# Reshaping a minibinder against a DUF3764 protein

The target is a DUF3764 domain-containing protein from Alphaproteobacteria.

Target sequence: MKIISSVELTKGYQHWKSLFDANEQLRNEHGVKVLAVGHEPDNENKVWTCIEVESMEKMMAMANSPGMIKLREEAGAKIETQTWTQLVE

Starting minibinder: SKLSKSTLIALIREALEAAIKLLENDAKTEEEADEVEELAERKFDEIDRAIDDADVPKKGLKRFLKNNRKMLEDFAKLVKREARKKKKAAQ

Computed backbone of the complex, before any changes:
Amino acid sequence: MKIISSVELTKGYQHWKSLFDANEQLRNEHGVKVLAVGHEPDNENKVWTCIEVESMEKMMAMANSPGMIKLREEAGAKIETQTWTQLVE
Amino acid sequence: SKLSKSTLIALIREALEAAIKLLENDAKTEEEADEVEELAERKFDEIDRAIDDADVPKKGLKRFLKNNRKMLEDFAKLVKREARKKKKAAQ
Repeated sequence: MKIISSVELTKGYQHWKSLFDANEQLRNEHGVKVLAVGHEPDNENKVWTCIEVESMEKMMAMANSPGMIKLREEAGAKIETQTWTQLVE
Repeated sequence: SKLSKSTLIALIREALEAAIKLLENDAKTEEEADEVEELAERKFDEIDRAIDDADVPKKGLKRFLKNNRKMLEDFAKLVKREARKKKKAAQ
């Protein structure tokens, strides 16, 4: 399943991206593959990702765990702004 | 019993996660998916009322709730579509 997600940031894309990159192994362990990642051309505080997930439950359990919530906030993500859109191929 | 913003955010996340788990693992038919969705919508209605009762800024929380309800609706549609495909393929 492919998902397009967005989130607003408070600390800029480069700071968020460094923490995002550091968690690649954890994502792989939960069946999440990153297909694309970037920010809007005029807004380094609006990040978009496209991911492929094996299980929506596993992805959500990882993303919503207390440790990951703290890490995402540390990266500058405003959790209440998170969106997800499922794609049907 | 006024809830904090962080508690309300957690309640919304947990309600969606529980519904997604049931839809992905247990709902085999459109009817079962409808039942899971109905229960989750009742939970979201309760949280909506709790937001109204809380002494917190409500606009962001209401938008977050709306986004999570839409994700539930969209995922339930995907589960129902797959159930219809499997029913047709078994004929």

All structures and outcomes described here are computed predictions, and none has been measured in an experiment.

## Contacts with target Asn64, Glu57 and Trp84

The first step, R13Q in binder helix 1, is predicted to improve binding. Arg13 lies against target Asn64 and Ile69, whereas the shorter, neutral Gln13 reaches only Asn64. A lost contact does not explain a gain, but the site may be a poor home for a long, positively charged side chain. The Gln13 design becomes the incumbent, the best design so far and the one on which the next step builds.

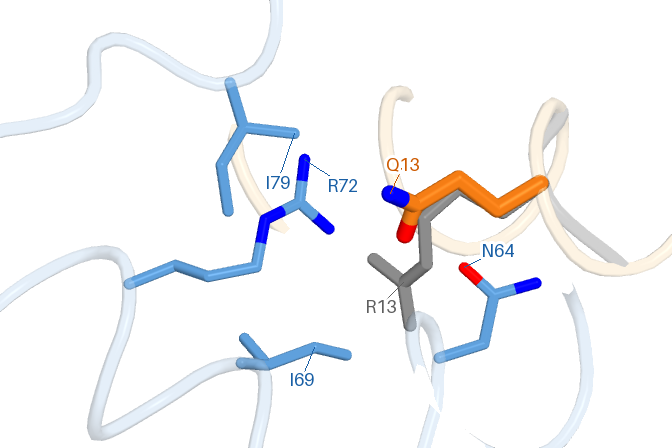
R13Q beside target Asn64, Ile69, Arg72 and Ile79, with the old side chain in gray, the new one in orange and target residues in blue. These views use one predicted model apiece and draw its polar contacts as dashes; a bond that most other predictions lack is treated as absent in the text.

K21H, also in helix 1, is predicted to weaken binding, so Lys21 stays. Both side chains touch target Glu57, and histidine adds a hydrogen bond to it. Binder Ile20 also gains contact with Glu57, while binder Glu24 loses target Met56. The new bond may not make up for giving away lysine's positive charge beside an acidic residue.

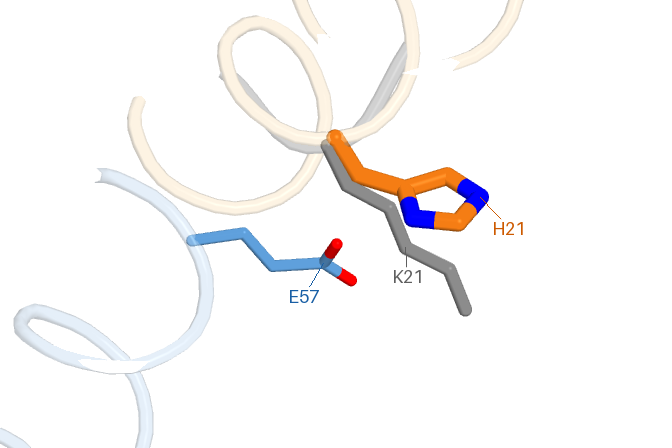
K21H beside target Glu57.

K5T/M71Q, spanning helices 1 and 3, is predicted to be severely damaging. Binder Lys5 forms a salt bridge with target Glu80, but Thr5 finds no lasting partner. Gln71 keeps methionine's contact with target Trp84 and loses both target Met56 and a backbone hydrogen bond to target Gln86, although binder Leu78 picks up target Met1. Either replacement could be responsible, and neither is kept.

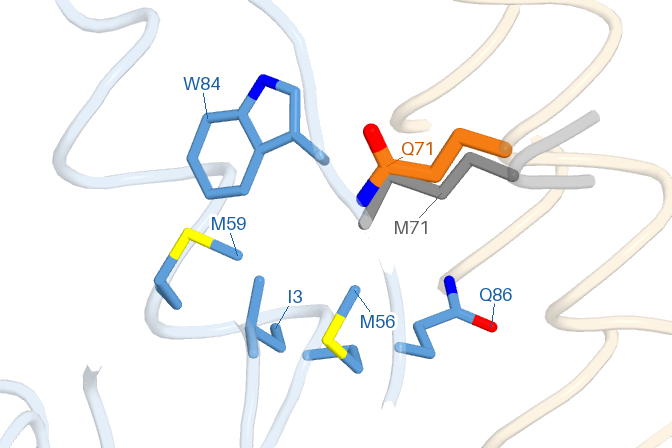
M71Q among target Ile3, Met56, Met59, Trp84 and Gln86.

Q13L is predicted to be tolerated, with no clear gain. Leucine rests against target Asn64 as glutamine does, while binder Glu17 loses its hydrogen bond to that residue. Since two neutral side chains perform alike, the earlier gain probably owes more to removing arginine than to adding an amide. The incumbent keeps Gln13.

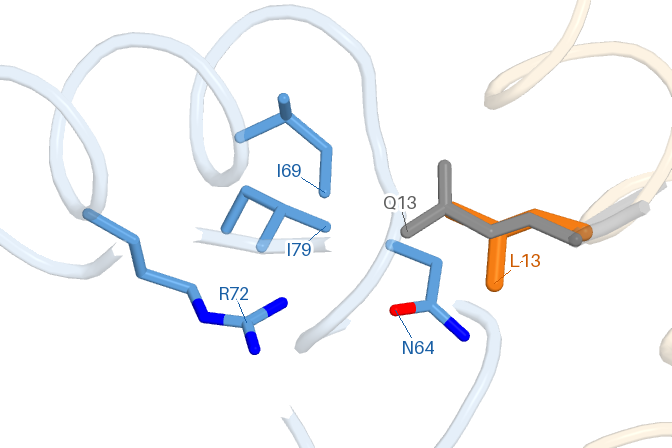
Q13L beside target Asn64, Ile69, Arg72 and Ile79.

## The surroundings of target Met56

F75T, in helix 3, is predicted to impair binding. The Phe75 ring covers target Met1, Met56 and Gln86, whereas threonine offers only a hydrogen bond to Gln86, and binder Met71 loses its backbone bond to that residue. Binder Gln13 gains a hydrogen bond to target Asn64 and binder Arg63 a salt bridge to target Glu8, but these apparently cannot replace the ring's nonpolar contact with the methionines. Phe75 stays.

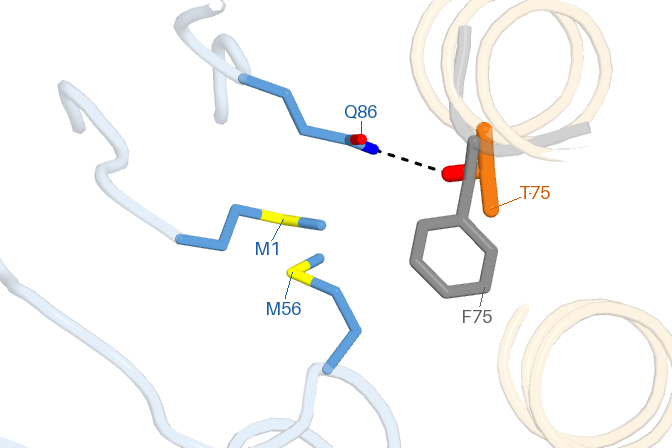
F75T facing target Met1, Met56 and Gln86.

E24H, in helix 1, is predicted to be harmful. Binder Glu24 sits close to the like charge of target Glu57, yet it touches target Ser55 and Met56 and hydrogen bonds to Ser55 and to the backbone of Met56 and Glu57. This resembles a helix cap, in which a carboxylate accepts bonds from the exposed amides at the start of a helix. His24 merely touches Glu57. Other contacts shift, including the loss of binder Ile20 from target Met60, but the missing cap is the likeliest cost. Glu24 is retained.

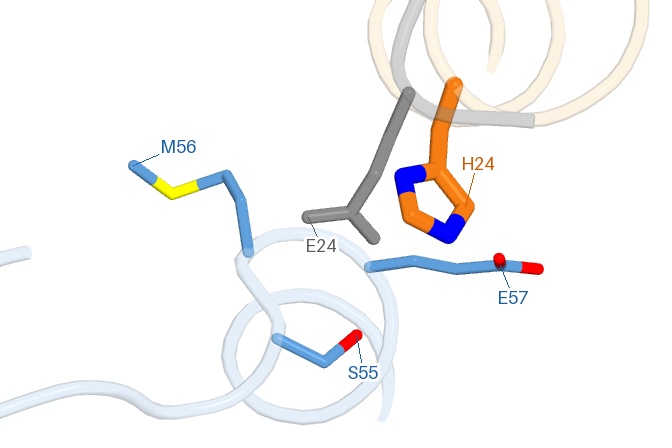
E24H beside target Ser55, Met56 and Glu57.

With K5Y/M71L, the design is predicted to bind worse, and the incumbent stands. Tyr5 still touches target Glu80 but cannot form the salt bridge. Leu71 keeps target Met56 and Trp84 but loses the backbone bond to Gln86, while binder Glu24 slips off Met56 and binder Phe75 off Gln86. Both steps that remove Lys5 fare poorly, suggesting that its charge matters, though each also changes position 71.

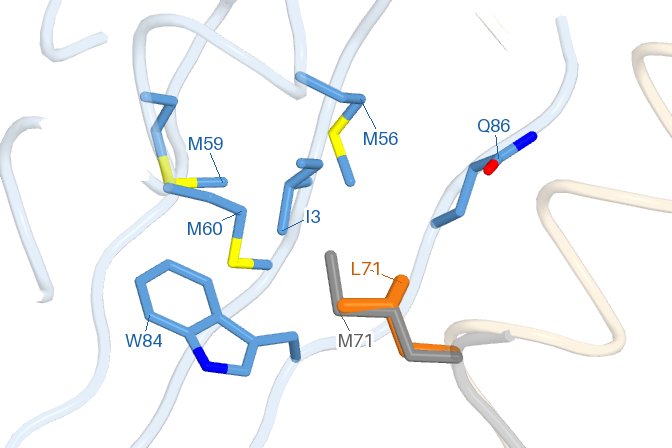
M71L among target Ile3, Met56, Met59, Met60, Trp84 and Gln86.

## The helical patch around target Met60

E17L/L39E is predicted to strengthen binding. In helix 1, Glu17 touches target Met60 and hydrogen bonds to Asn64, whereas Leu17 spreads across target Glu57, Met60 and Ala61. Binder Gln13 takes over the bond to Asn64, binder Ile20 reaches Glu57, and binder Met71 reaches Met60. Position 39, in helix 2, has no persistent target contact before or after. Leucine plausibly suits this largely nonpolar patch better than a carboxylate, but an indirect contribution from Glu39 cannot be excluded. Both replacements enter the incumbent.

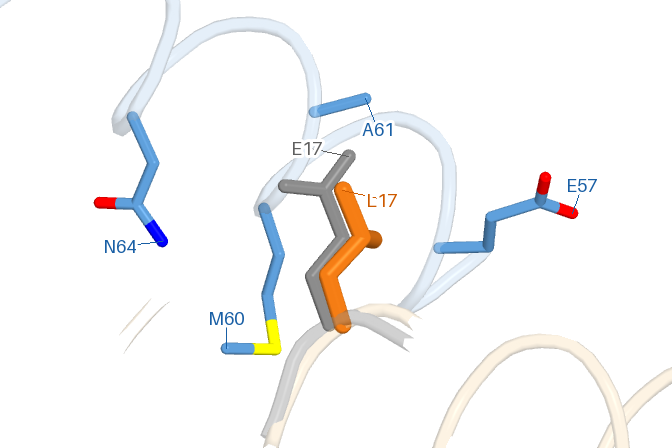
E17L facing target Glu57, Met60, Ala61 and Asn64.

L16F/F75Y is predicted to weaken binding and is not carried forward. Phe16, in helix 1, meets target Met60 as leucine does, and Tyr75 retains target Met1, Met56 and Gln86. Binder Ile20 loses Met60. Added bulk at position 16 or a hydroxyl among the methionines could be unfavorable, but the contacts do not separate these possibilities.

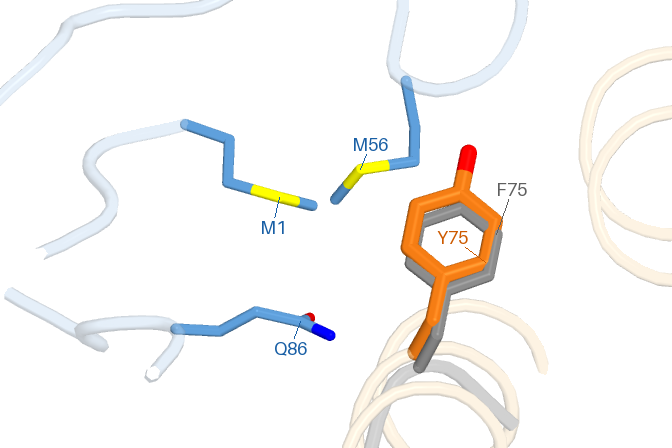
F75Y facing target Met1, Met56 and Gln86.

M71V is predicted to be advantageous, and Val71 joins the incumbent. Met71 touches target Met56, Met60 and Trp84 and makes the backbone bond to Gln86. Valine keeps only Trp84, and binder Ile20 also loses Met60. The contacts therefore do not explain the gain. A compact side chain may fit more easily here, or give up less freedom of motion on binding than flexible methionine.

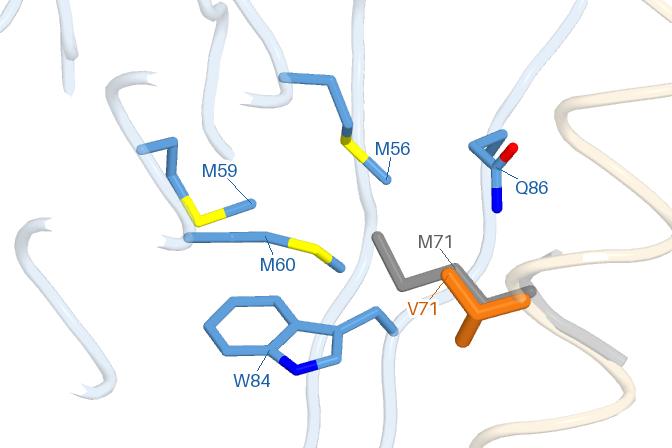
M71V among target Met56, Met59, Met60, Trp84 and Gln86.

I20V, in helix 1, is predicted to be harmless but no improvement. Valine preserves isoleucine's contacts with target Met56 and Glu57 and adds Met60. Either branched, nonpolar side chain seems to fill this space adequately, and the incumbent keeps Ile20.

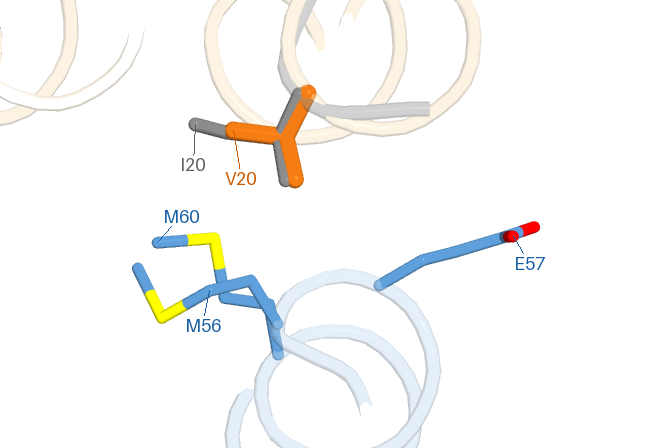
I20V facing target Met56, Glu57 and Met60.

I20M/K21G is predicted to impair binding greatly. Met20 keeps target Met56 and trades Glu57 for Met60, while Gly21 only grazes the Glu57 that lysine leans on. Glycine removes a positive charge and tends to destabilize helices, which makes it a reasonable suspect, although methionine may share the blame. Both replacements are dropped.

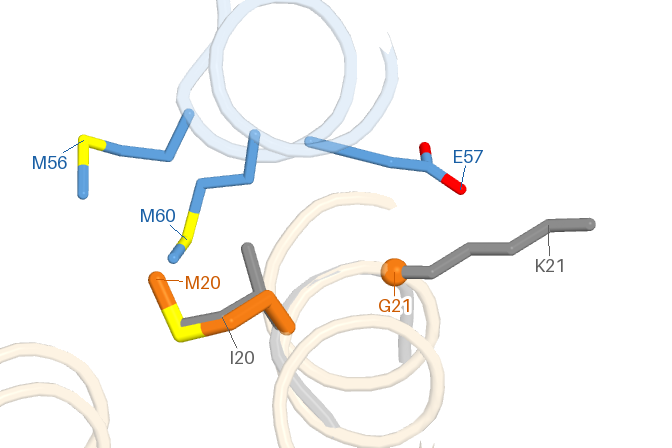
I20M/K21G facing target Met56, Glu57 and Met60.

## From the target's Glu80 and Gln86 back to Met60

F64W, in helix 3, is predicted to be very harmful. Binder Phe64 rests on target Glu80, and tryptophan keeps that contact while adding Gln82. Nothing in these contacts accounts for so large a loss, though the double ring may be too bulky to let the helix settle. Phe64 remains.

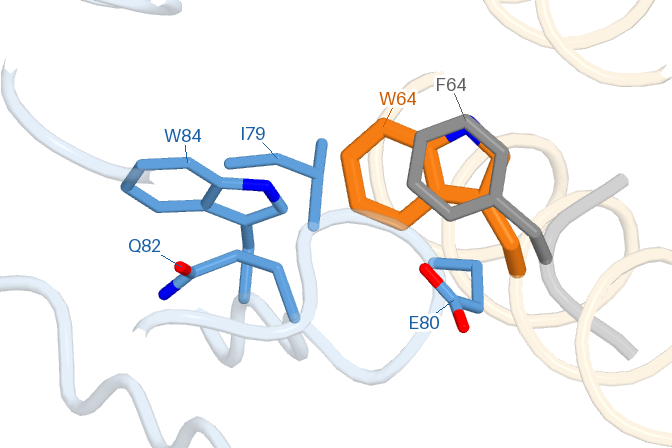
F64W beside target Ile79, Glu80, Gln82 and Trp84.

V71T is predicted to leave binding about the same. Threonine exchanges valine's nonpolar contact with target Trp84 for a hydrogen bond to that residue's backbone, and restores the backbone bond to target Gln86. Binder Asn67 also meets target Thr83. Valine and threonine have nearly the same shape, so compactness may matter more here than polarity. The incumbent keeps Val71.

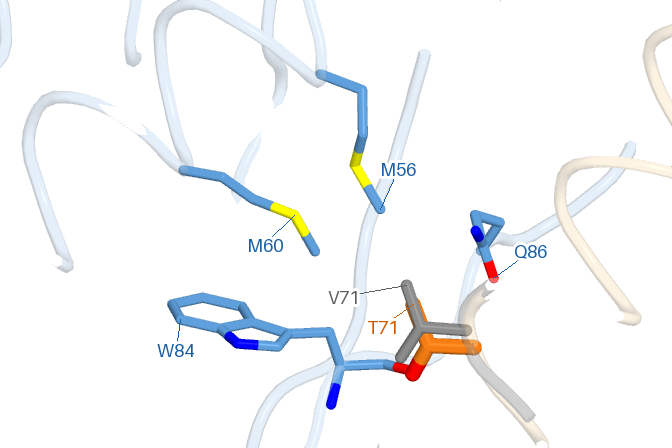
V71T among target Met56, Met60, Trp84 and Gln86.

With K21Y/D74Y, the design is predicted to bind far worse. In the incumbent, Lys21 touches target Glu57, and Asp74 in helix 3 just brushes target Gln86. The variant cannot be placed reliably on the target, so there are no new contacts to interpret and neither tyrosine can be singled out. Neither is kept.

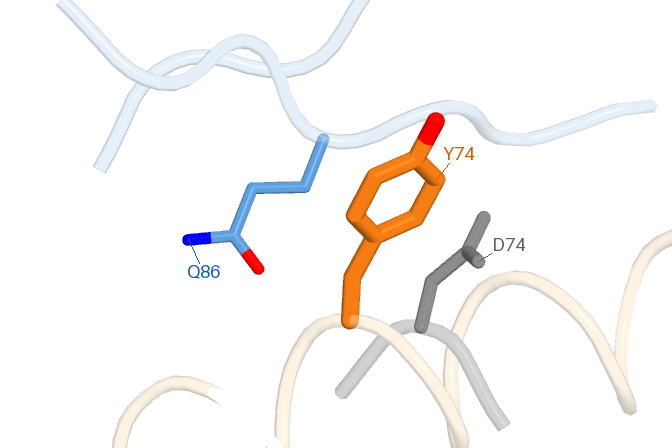
D74Y beside target Gln86.

F64Y is predicted to be tolerated, without displacing the incumbent. Tyrosine keeps target Glu80 and adds Ile79, while binder Gln13 loses its hydrogen bond to target Asn64. Set beside the tryptophan result, this suggests that the site has room for a hydroxyl at the tip of the ring but not for a broader ring system.

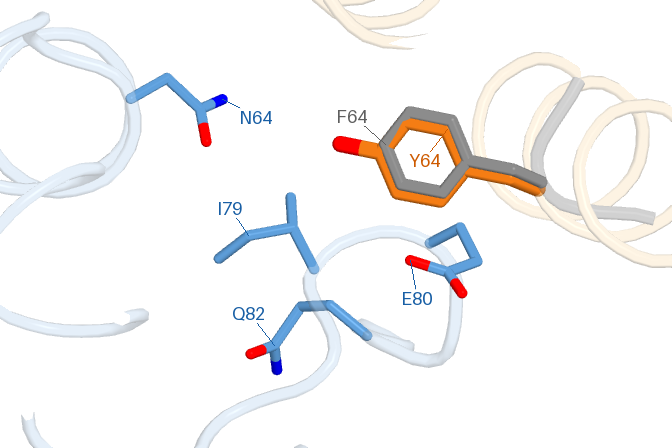
F64Y beside target Asn64, Ile79, Glu80 and Gln82.

F64M/F75Y is predicted to weaken binding sharply and is discarded. Binder Met64 still touches target Glu80. Tyr75 keeps target Met1, Met56 and Gln86 but lacks the backbone bond that Phe75 makes to Gln86 in the incumbent. Binder Gln13 loses its bond to target Asn64, while binder Arg63 gains a salt bridge to target Glu8 and contact with Thr81. Tyr75 now features in two unfavorable pairs, but never alone, and losing the ring at binder position 64 may matter as much.

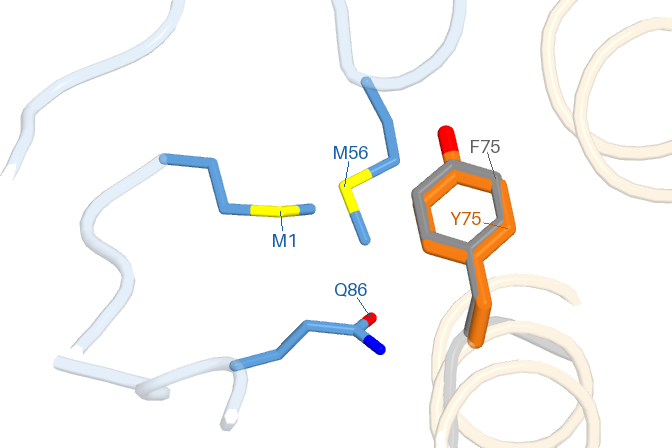
F75Y beside target Met1, Met56 and Gln86.

L16Y, back in helix 1, is predicted to be highly damaging, so Leu16 stays. Both side chains lie against target Met60, leaving the contacts silent on the cause. Together with the earlier pair containing L16F, the result suggests that an aromatic ring fits this space poorly, and burying a hydroxyl could add to the cost.

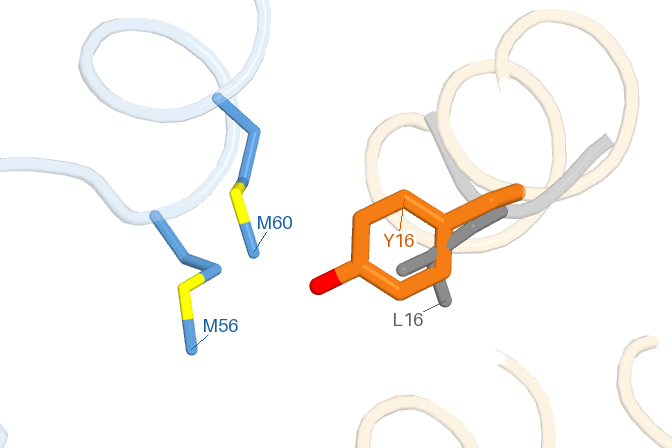
L16Y facing target Met56 and Met60.

## The interface as a whole

The best design overall carries R13Q/E17L/L39E/M71V. It is predicted to bind far better than the starting design, and its interface is modelled with confidence.

Final sequence: SKLSKSTLIALIQEALLAAIKLLENDAKTEEEADEVEEEAERKFDEIDRAIDDADVPKKGLKRFLKNNRKVLEDFAKLVKREARKKKKAAQ

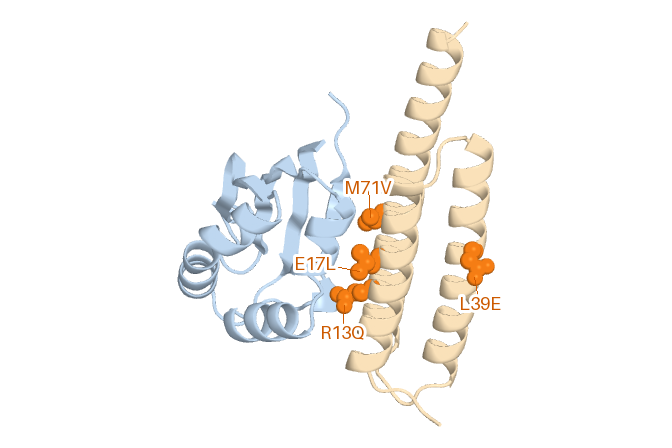
The final complex, with the target in pale blue, the binder in pale orange and the side chains that differ from the start as orange spheres.

Along binder helix 1, the predictions favor medium-sized aliphatic side chains over the target's Met56, Met60 and Ala61: leucine at 16, isoleucine or valine at 20, and leucine at 17, whose benefit is seen only together with Glu39. Polar binder residues border this patch. Glu24 appears to cap the target helix next to Ser55, while binder Lys21 and Asn25 engage target Glu57. At binder position 13, neutral glutamine or leucine is favored over arginine.

Along helix 3, the predictions favor phenylalanine or tyrosine at 64 against target Glu80, compact valine or threonine at 71 against target Trp84, and phenylalanine at 75 over target Met1, Met56 and Gln86. The salt bridge from binder Lys5 to target Glu80 also looks worth keeping, although that evidence comes from paired replacements.

The binder changes that the predictions disfavor are tyrosine at 16, tryptophan at 64, histidine at 21 or 24, and threonine at 75. Less certainly, because they appear only in pairs, they also argue against phenylalanine at 16, glycine or tyrosine at 21, and tyrosine at 75. In these models, a side chain that fits its site is favored over one that simply touches more of the target.